# Designing an antibody Fv against a DUF3870 domain-containing protein

Target, a DUF3870 domain-containing protein from Eubacteriales: MKTYSEDTVYFISYAKLPMEISAANMHKVVGVGLVINRNTGVIEDSSCTLITEEARSFLKQLIVGHNLHEEGIEPLIEKIKCRFHGLSQKAICVALKGTYDRYVIWKNEMTTK

Starting Fv, numbered sequentially along each chain: VH: EVQLVESGGGLIQPGGSLRLSCVVSGFTSRIYIMSWIRQAPGKGLEWVSVIITPTYTNYADSVKGRFTISRDSSQNTLYLQMNSLRAEDTAVYYCARLMKDDSAWGQGTLVTVSS VL: DIQMTQSPSPLSASVGDRVTITCQASQDLGNKFNWYQQKPGKAPKLLIHDVSKLQAGVPSRFSGSGSGTDFTFTISSLQPEDIATYYCQQRDVLSNTFGGGTKVEIK

Predicted structure:
């Protein structure tokens, strides 16, 4: 059973799948969730709503360990663009950016010091 | 401590373009929300733009479509690209970090738009 | 954009007077509302955040109150060093609209 310290927070965001997939399954989405250590900026875990285990595991391997405070999101986006060549790539990147946006906004509302 | 230093202001004719820079130091994280605020001579403060993340920005209606906020991929420099400048854009431009319970402001850089 | 209507502007008062500045927002801000002080030639300085919470080092003669769309800033006894322009500000992550300012002067 996986446990997360009190330093971690969870964010998730969703994006629509490509039109050719969406036309067959009206309003289909992919979600990308992140468990983030709020003090270090390290992504400690991630999840996505992709169907196949290999796709989920491969994406997790690319994401976990990335430091949002030190590197921001763009190096992670480029890594996914280089290594994840499914039809869902664009939707995954949009969802991931959305999740990052939500974390940044949340962190801005925290009391400084 | 956070320090913000603006540059790039000057005299420009209407219709011209300028790019303002804000060098940011004293941050230990690349996660920070930055804003541009301007103040016309003898007038009040006017919020201009915000950058939350490289792909999440917003603008005041008065500058939308003419101004673009961005930052260096190294995250140490904030920019404001100002196109199609008008006389009413004449102001001191501040970069600022506006937090829940704190703010940091640069010294400002003067932009004068005049024939 | 949210509109912030600030009054009075300008304001003249004597040392020791109670000074009151009001600010009305075009929509409900909750507690995302601040007050700034700006002295000539200086960048603005945050005085009060979240409606009523004084920044460290801000004298107790300064106070803020209000909720929703209507907010009030008070100096209980005006001092010479309080001569400045005061701005209300809505704090929204997508915008940070300021009021028009109230220049406080000595009579």
């Amino acid at each position: 059973m996986k446990t997360y310290s009190e330093d971690t927070v969870y964010f998730i965001s969703y994006a629509k799948l490509p039109m050719e997939i969406s036309a067959a399954n009206m309003h289909k989405v992919v979600g990308v969730g992140l468990v983030i250590n709020r003090n270090t900026g390290v992504i400690e875990d991630s999840s996505c709503t992709l169907i196949t285990e290999e796709a989920r595991s491969f994406l997790k391997q690319l994401i976990v360990g990335h430091n949002l405070h030190e590197e921001g999101i763009e190096p992670l986006i480029e890594k996914i663009k280089c290594r994840f060549h499914g039809l869902s790539q664009k939707a995954i990147c949009v969802a991931l950016k959305g999740t990052y946006d939500r974390y940044v906004i949340w962190k801005n509302e925290m009391t400084t010091k | 401590e956070v320090q913000l230093v603006e540059s790039g202001g000057g005299l420009i004719q209407p219709g011209g373009s300028l790019r303002l820079s804000c060098v940011v130091s004293g941050f230990t994280s690349r996660i920070y929300i930055m804003s541009w605020i301007r103040q016309a001579p003898g007038k009040g403060l006017e919020w201009v733009s915000v950058i939350i993340t490289p792909t999440y920005t917003n603008y005041a209606d008065s500058v939308k479509g003419r101004f673009t906020i961005s930052r260096d991929s190294s995250q140490n420099t904030l920019y404001l690209q100002m196109n199609s400048l008008r006389a009413e854009d004449t102001a001191v431009y501040y970069c600022a970090r506006l937090m829940k319970d704190d703010s940091a402001w640069g010294q400002g850089t003067l932009v004068t738009v005049s024939s | 954009d949210i509109q912030m209507t600030q009054s009075p502007s300008p304001l003249s008062a004597s040392v020791g007077d109670r000074v009151t500045i009001t600010c009305q927002a075009s929509q409900d801000l909750g507690n995302k509302f601040n007050w700034y002080q700006q002295k000539p030639g200086k960048a603005p300085k945050l005085l009060i955040h979240d409606v009523s919470k004084l920044q460290a080092g801000v004298p107790s003669r300064f106070s803020g109150s209000g909720s929703g769309t209507d907010f009030t800033f008070t100096i209980s006894s005006l001092q010479p060093e309080d001569i400045a322009t005061y701005y209300c500000q809505q704090r929204d992550v997508l915008s940070n609209t300021f009021g028009g300012g109230t220049k406080v002067e000595i009579k």

Every structure and every gain, loss or tie described here is computed rather than measured.

## Trial 1

What does heavy I52M+T53G+T55Y+D102H do to predicted binding?

Result: It weakens binding greatly, leaving no reliable model of the complex. Heavy T53 originally rests against target Y100, D101 and V104 and hydrogen-bonds to D101, while the other mutated residues only graze the target. Losing that hydroxyl may matter, but its effect is not isolated.

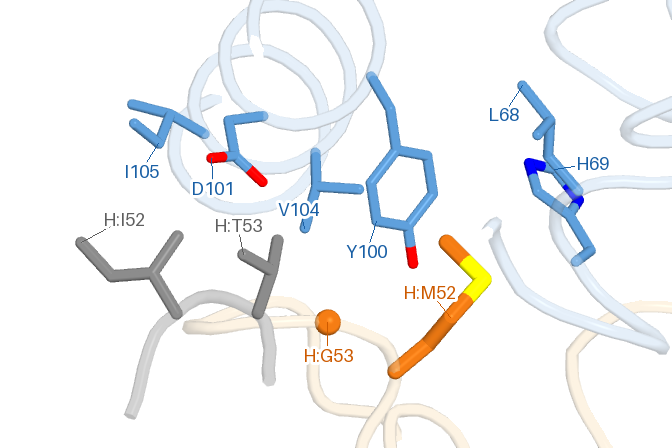
Heavy T53G+I52M near target Y100, D101, V104 and I105, with old side chains gray, new ones orange and target residues blue. Each close-up shows one of several predicted models, with close polar atoms joined by dashes; the text follows the consensus of the predictions, so the two can differ.

## Trial 2

Heavy I31T+Y56F+D102I with light V93D would impair recognition. True?

Result: True; predicted recognition falls sharply, with no dependable pose. In the starting design, heavy I31 nestles among target L68, H69, Y100, Y103 and V104, and light V93 meets target I105. Polar replacements plausibly suit these largely hydrophobic surfaces poorly.

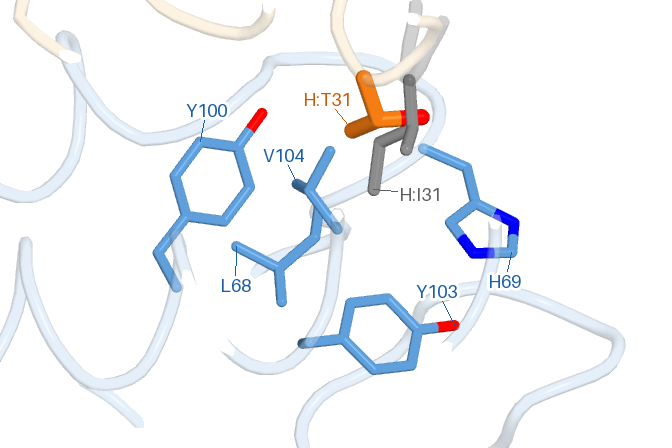
Heavy I31T, overlaid on the earlier pose, near target L68, H69, Y100, Y103 and V104.

## Trial 3

What is the binding outcome of heavy I31V+T53S?

Result: A predicted improvement, making this the working design. Heavy V31 keeps isoleucine's partners and adds target K107. Heavy S53 packs less extensively but still hydrogen-bonds to target D101, and heavy P54 now meets target E74. Smaller side chains of similar chemistry may let the loops settle better.

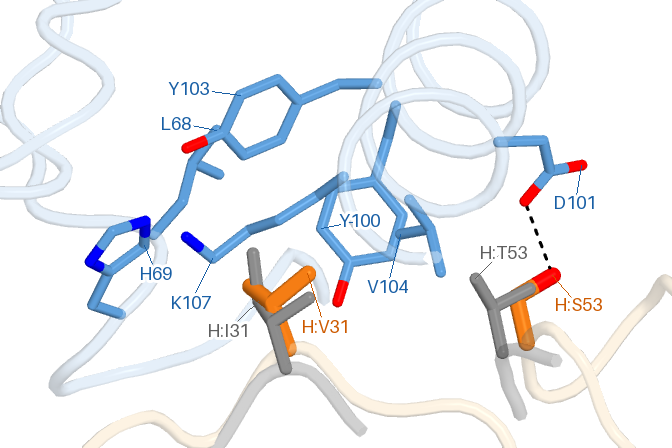
Heavy I31V+T53S near target H69, Y100, D101, V104 and K107.

## Trial 4

What does heavy S29T+Y56G+M99N with light V93L do to binding?

Result: It greatly weakens predicted binding. Heavy position 29 leaves target H69, position 56 leaves target D101, and position 99 gives up packing against target N108 and T112. Heavy R30 also loses its backbone-to-backbone hydrogen bond with target H69. Light L93 still meets target I105, so the heavy mutations seem likelier causes.

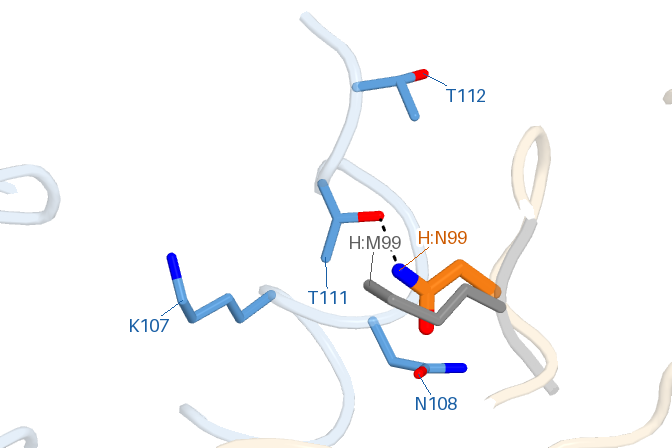
Heavy M99N near target N108 and T112.

## Trial 5

Heavy I52R+L98I would impair recognition. True?

Result: True; predicted binding is far weaker, and no convincing pose emerges. Heavy I52 lies against target V104 and I105, whereas heavy L98 only brushes target N108. A long, charged arginine probably fits that hydrophobic patch badly.

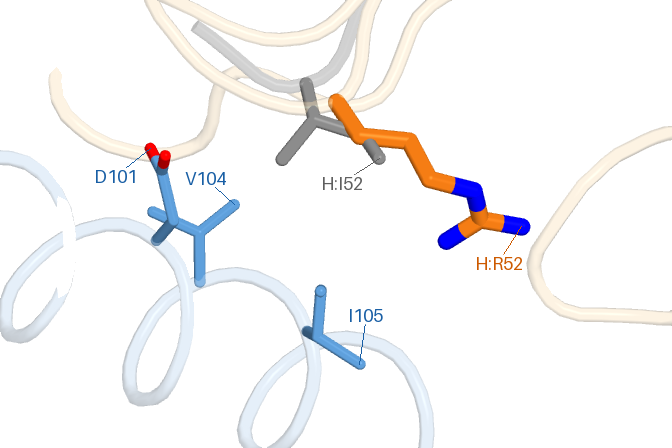
Heavy I52R, overlaid on the earlier pose, near target D101, V104 and I105.

## Trial 6

What is the binding outcome of heavy S29N+R30K+M99R+K100R?

Result: A predicted improvement, and these mutations join the working design. Heavy N29 and K30 preserve the packing and backbone bond with target H69. Heavy R99 trades methionine's packing for a hydrogen bond to the backbone of target K107, while heavy R100 stays against target E109 and adds a backbone-to-backbone bond with target N108. These bonds near the helix end may explain the gain.

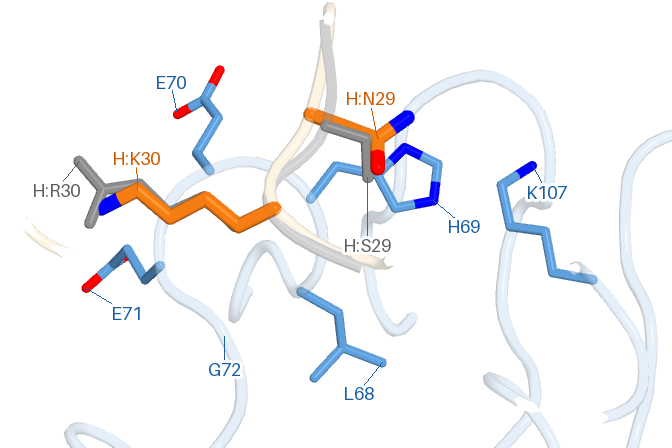
Heavy R30K+S29N near target H69, E70 and E71.

## Trial 7

What does heavy V31I+S53T+R100K do to binding?

Result: It weakens predicted binding. Heavy I31 and T53 touch more of the target, but heavy K100 lacks the backbone bond to target N108, heavy I52 leaves target V104, and heavy P54 leaves target E74. Extra local packing may come at the neighbors' expense.

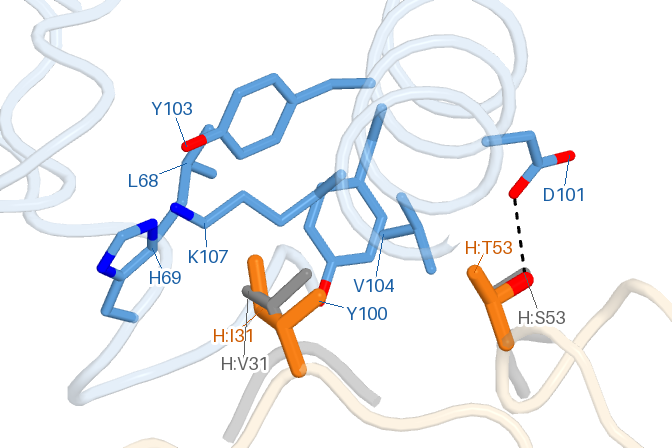
Heavy V31I+S53T near target Y100, D101 and V104.

## Trial 8

Heavy I33T+I52P+P54D+R99M would impair recognition. True?

Result: True; the predicted loss is large and the pose uncertain. Both replaced isoleucines cover target V104, and heavy P54 sits against target E74. Reduced hydrophobic cover, a proline-strained loop or repulsion between the new aspartate and target E74 could each contribute.

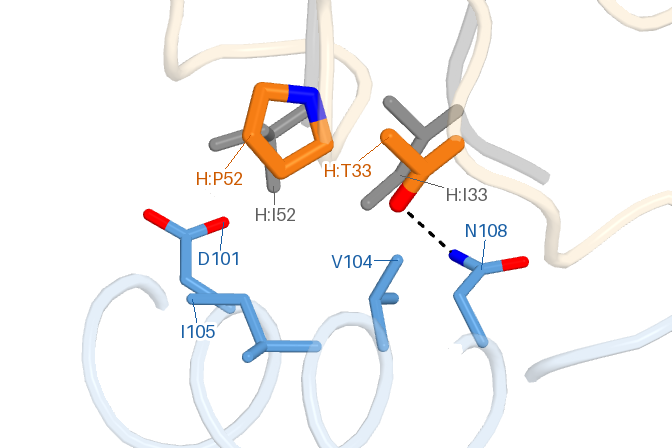
Heavy I52P+I33T near target V104, I105 and N108.

## Trial 9

What is the binding outcome of heavy T55W+D102S?

Result: A large predicted reduction, with no trustworthy pose. In the working design, heavy T55 leans on target K97 and heavy D102 skims target T112. These modest contacts do not explain so large a loss.

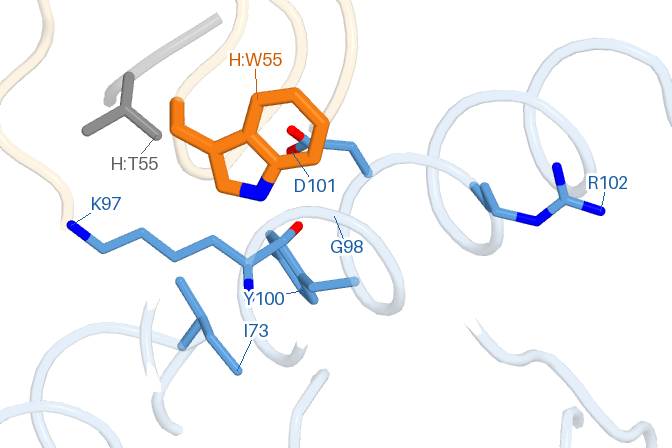
Heavy T55W, overlaid on the earlier pose, near target I73, K97 and D101.

## Trial 10

What does heavy N29Y+I33P do to binding?

Result: It weakens predicted binding. Heavy P33 still meets target V104 and N108, but heavy Y29 leaves target H69, and heavy K30 loses its backbone bond there. Heavy V31 also loses target Y103 and V104, suggesting that CDR-H1 shifts.

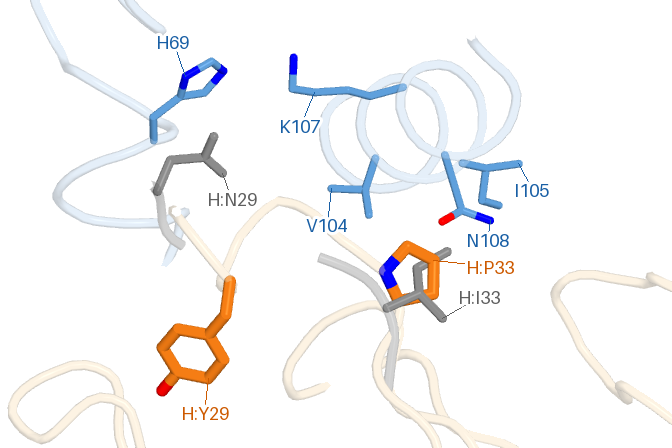
Heavy I33P+N29Y near target H69, V104 and N108.

## Trial 11

Heavy N29M+L98H+R100L with light R91L would impair recognition. True?

Result: True; predicted recognition suffers greatly. Heavy positions 98 and 100 lose their backbone hydrogen bonds to target N108, and light L91 cannot keep the salt bridge to target E109. Heavy M29 leaves target H69, and the neighboring backbone bond breaks again. No single loss can be assigned the blame.

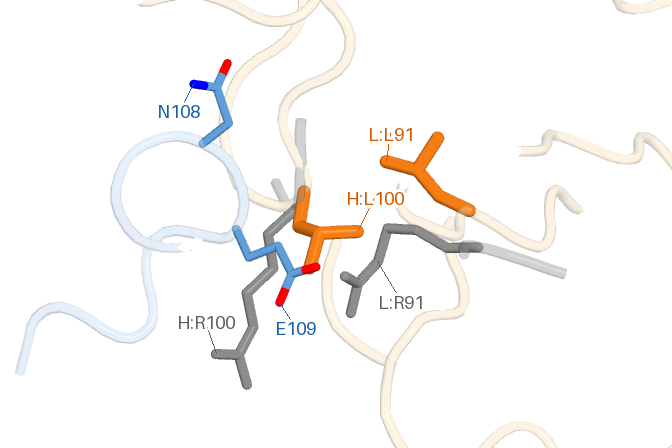
Heavy R100L and light R91L near target N108 and E109.

## Trial 12

What is the binding outcome of heavy T55S+N58L with light R91L?

Result: A predicted improvement, giving a new working design. Heavy S55 loosens contact with target K97, heavy position 58 stays off the target, and the light chain's salt bridge to target E109 disappears, so it is dispensable here. The benefit may be indirect: heavy V31 gains a backbone hydrogen bond to target N108, heavy I33 reaches target I105, and heavy I52 reaches target D101.

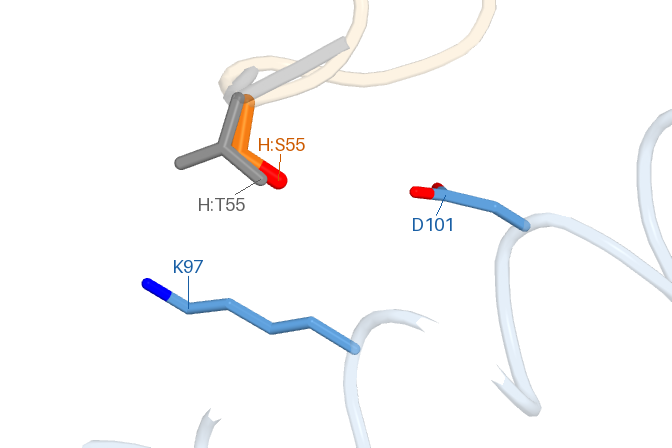
Heavy T55S near target K97 and D101.

## Trial 13

What does heavy S55Y+Y56T do to binding?

Result: Nothing notable; predicted binding holds steady, and the working design stays. Heavy Y55 spreads over target I73, E74, I77 and K97, and heavy T56 adds a hydrogen bond to target D101. Heavy K30 loses its bond to the backbone of target E70, possibly offsetting these gains.

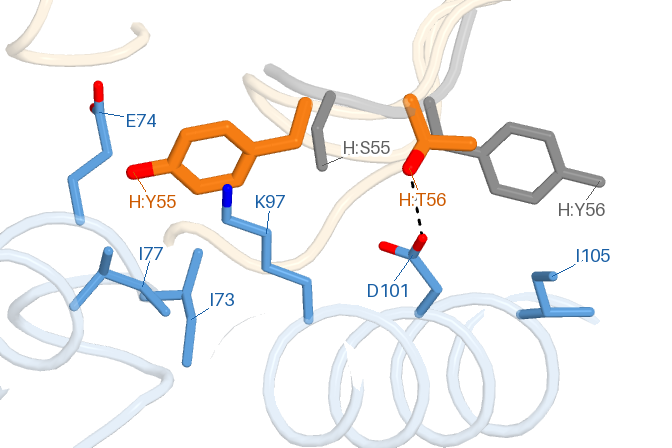
Heavy S55Y+Y56T near target I73, E74, I77, K97 and D101.

## Trial 14

Heavy Y32N+I33N would impair recognition. True?

Result: True; predicted binding drops steeply, with no reliable pose. Heavy Y32 only grazes target N108, but heavy I33 covers target V104, I105 and N108. As in trial 8, a polar residue at heavy 33 may be a poor partner for this surface.

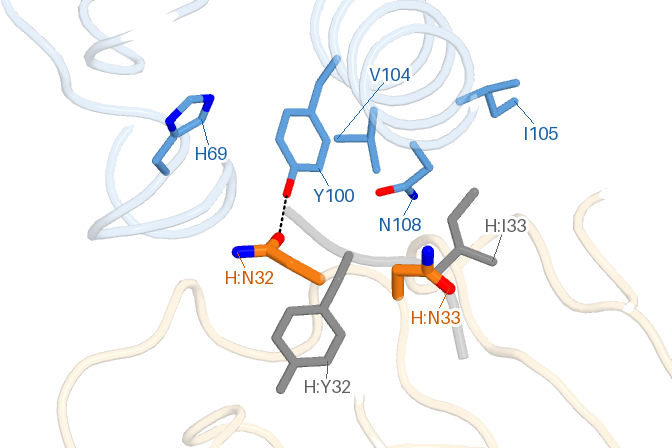
Heavy I33N+Y32N near target V104, I105 and N108.

## Trial 15

What is the binding outcome of heavy Y56L with light N96T?

Result: No meaningful predicted shift, so neither mutation is kept. Heavy L56 rests against target D101 as tyrosine does, suggesting the ring is unnecessary. Light position 96 makes no lasting target contact with either side chain.

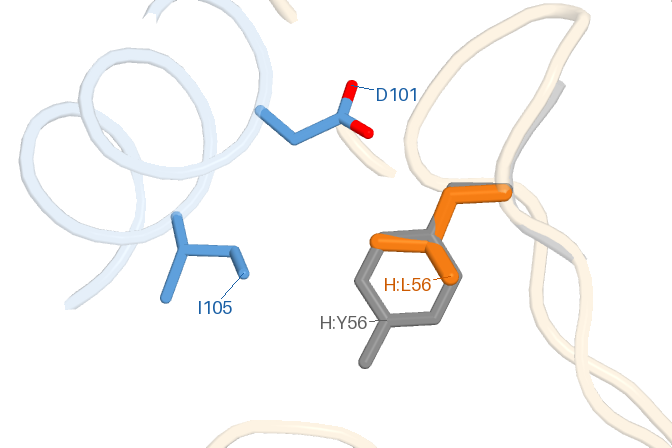
Heavy Y56L near target D101 and I105.

## Trial 16

What does heavy N29I+Y56Q do to binding?

Result: It greatly weakens predicted binding. Heavy Q56 retains target D101, but heavy I29 leaves target H69, heavy K30 loses its backbone bond there, and heavy V31 loses target L68 and Y100. Since heavy position 56 tolerates other replacements, N29I is the likelier cause.

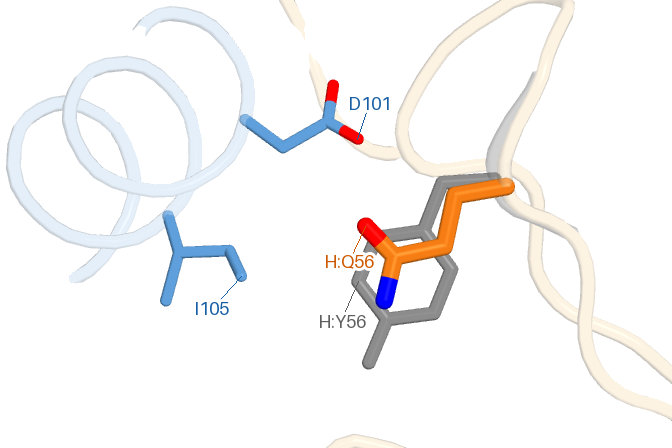
Heavy Y56Q near target D101 and I105.

## Trial 17

Heavy R99A+D101F would impair recognition. True?

Result: True; predicted recognition is far poorer. Heavy A99 gives up arginine's packing against target N108 and T111. Heavy F101 still touches target M110 and T111 but cannot make aspartate's hydrogen bonds to T111. A new salt bridge from light K32 to target E109 apparently fails to compensate, and the working design stands.

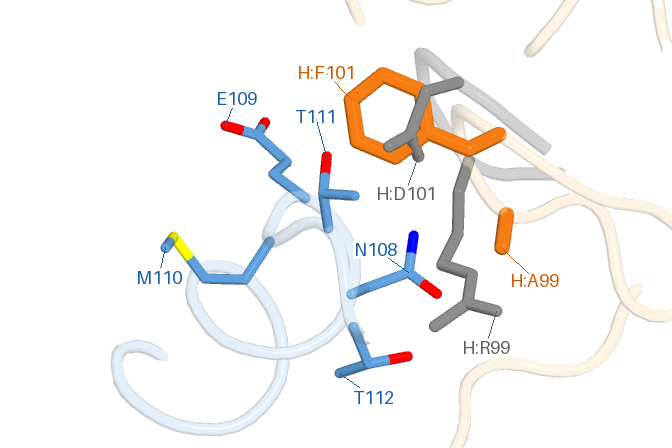
Heavy D101F+R99A near target N108, M110 and T111.

## What this target wants from a binder

The best design comes from trial 12 and is predicted to bind far better than the start, with a confidently modelled interface. It carries heavy S29N+R30K+I31V+T53S+T55S+N58L+M99R+K100R and light R91L.

Final design: VH: EVQLVESGGGLIQPGGSLRLSCVVSGFTNKVYIMSWIRQAPGKGLEWVSVIISPSYTLYADSVKGRFTISRDSSQNTLYLQMNSLRAEDTAVYYCARLRRDDSAWGQGTLVTVSS VL: DIQMTQSPSPLSASVGDRVTITCQASQDLGNKFNWYQQKPGKAPKLLIHDVSKLQAGVPSRFSGSGSGTDFTFTISSLQPEDIATYYCQQLDVLSNTFGGGTKVEIK

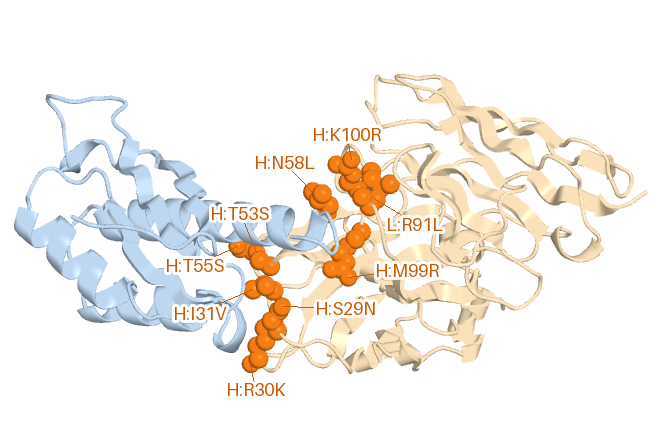
The final complex, with the target pale blue, the binder pale orange and side chains that differ from the start as orange spheres.

The heavy chain carries most of the interface; because mutations come in groups, individual preferences are inferences. The predictions favor a small polar residue, such as asparagine, at heavy 29, with heavy 30 bonded backbone to backbone with target H69. They favor valine at heavy 31 and isoleucines at heavy 33 and 52 around target V104, plus serine at heavy 53 to hydrogen-bond with target D101. Along target N108 to T111, they favor arginines at heavy 99 and 100, the latter salt-bridging target E109, and a hydrogen-bonding aspartate at heavy 101.

Heavy 56 accepts tyrosine, threonine or leucine, and light 91 needs no charge. The predictions disfavor designs with bulky or beta-branched residues at heavy 29, polar residues or proline in the hydrophobic cluster, or CDR-H3 mutations that strip its hydrogen bonds to the target's C-terminal end.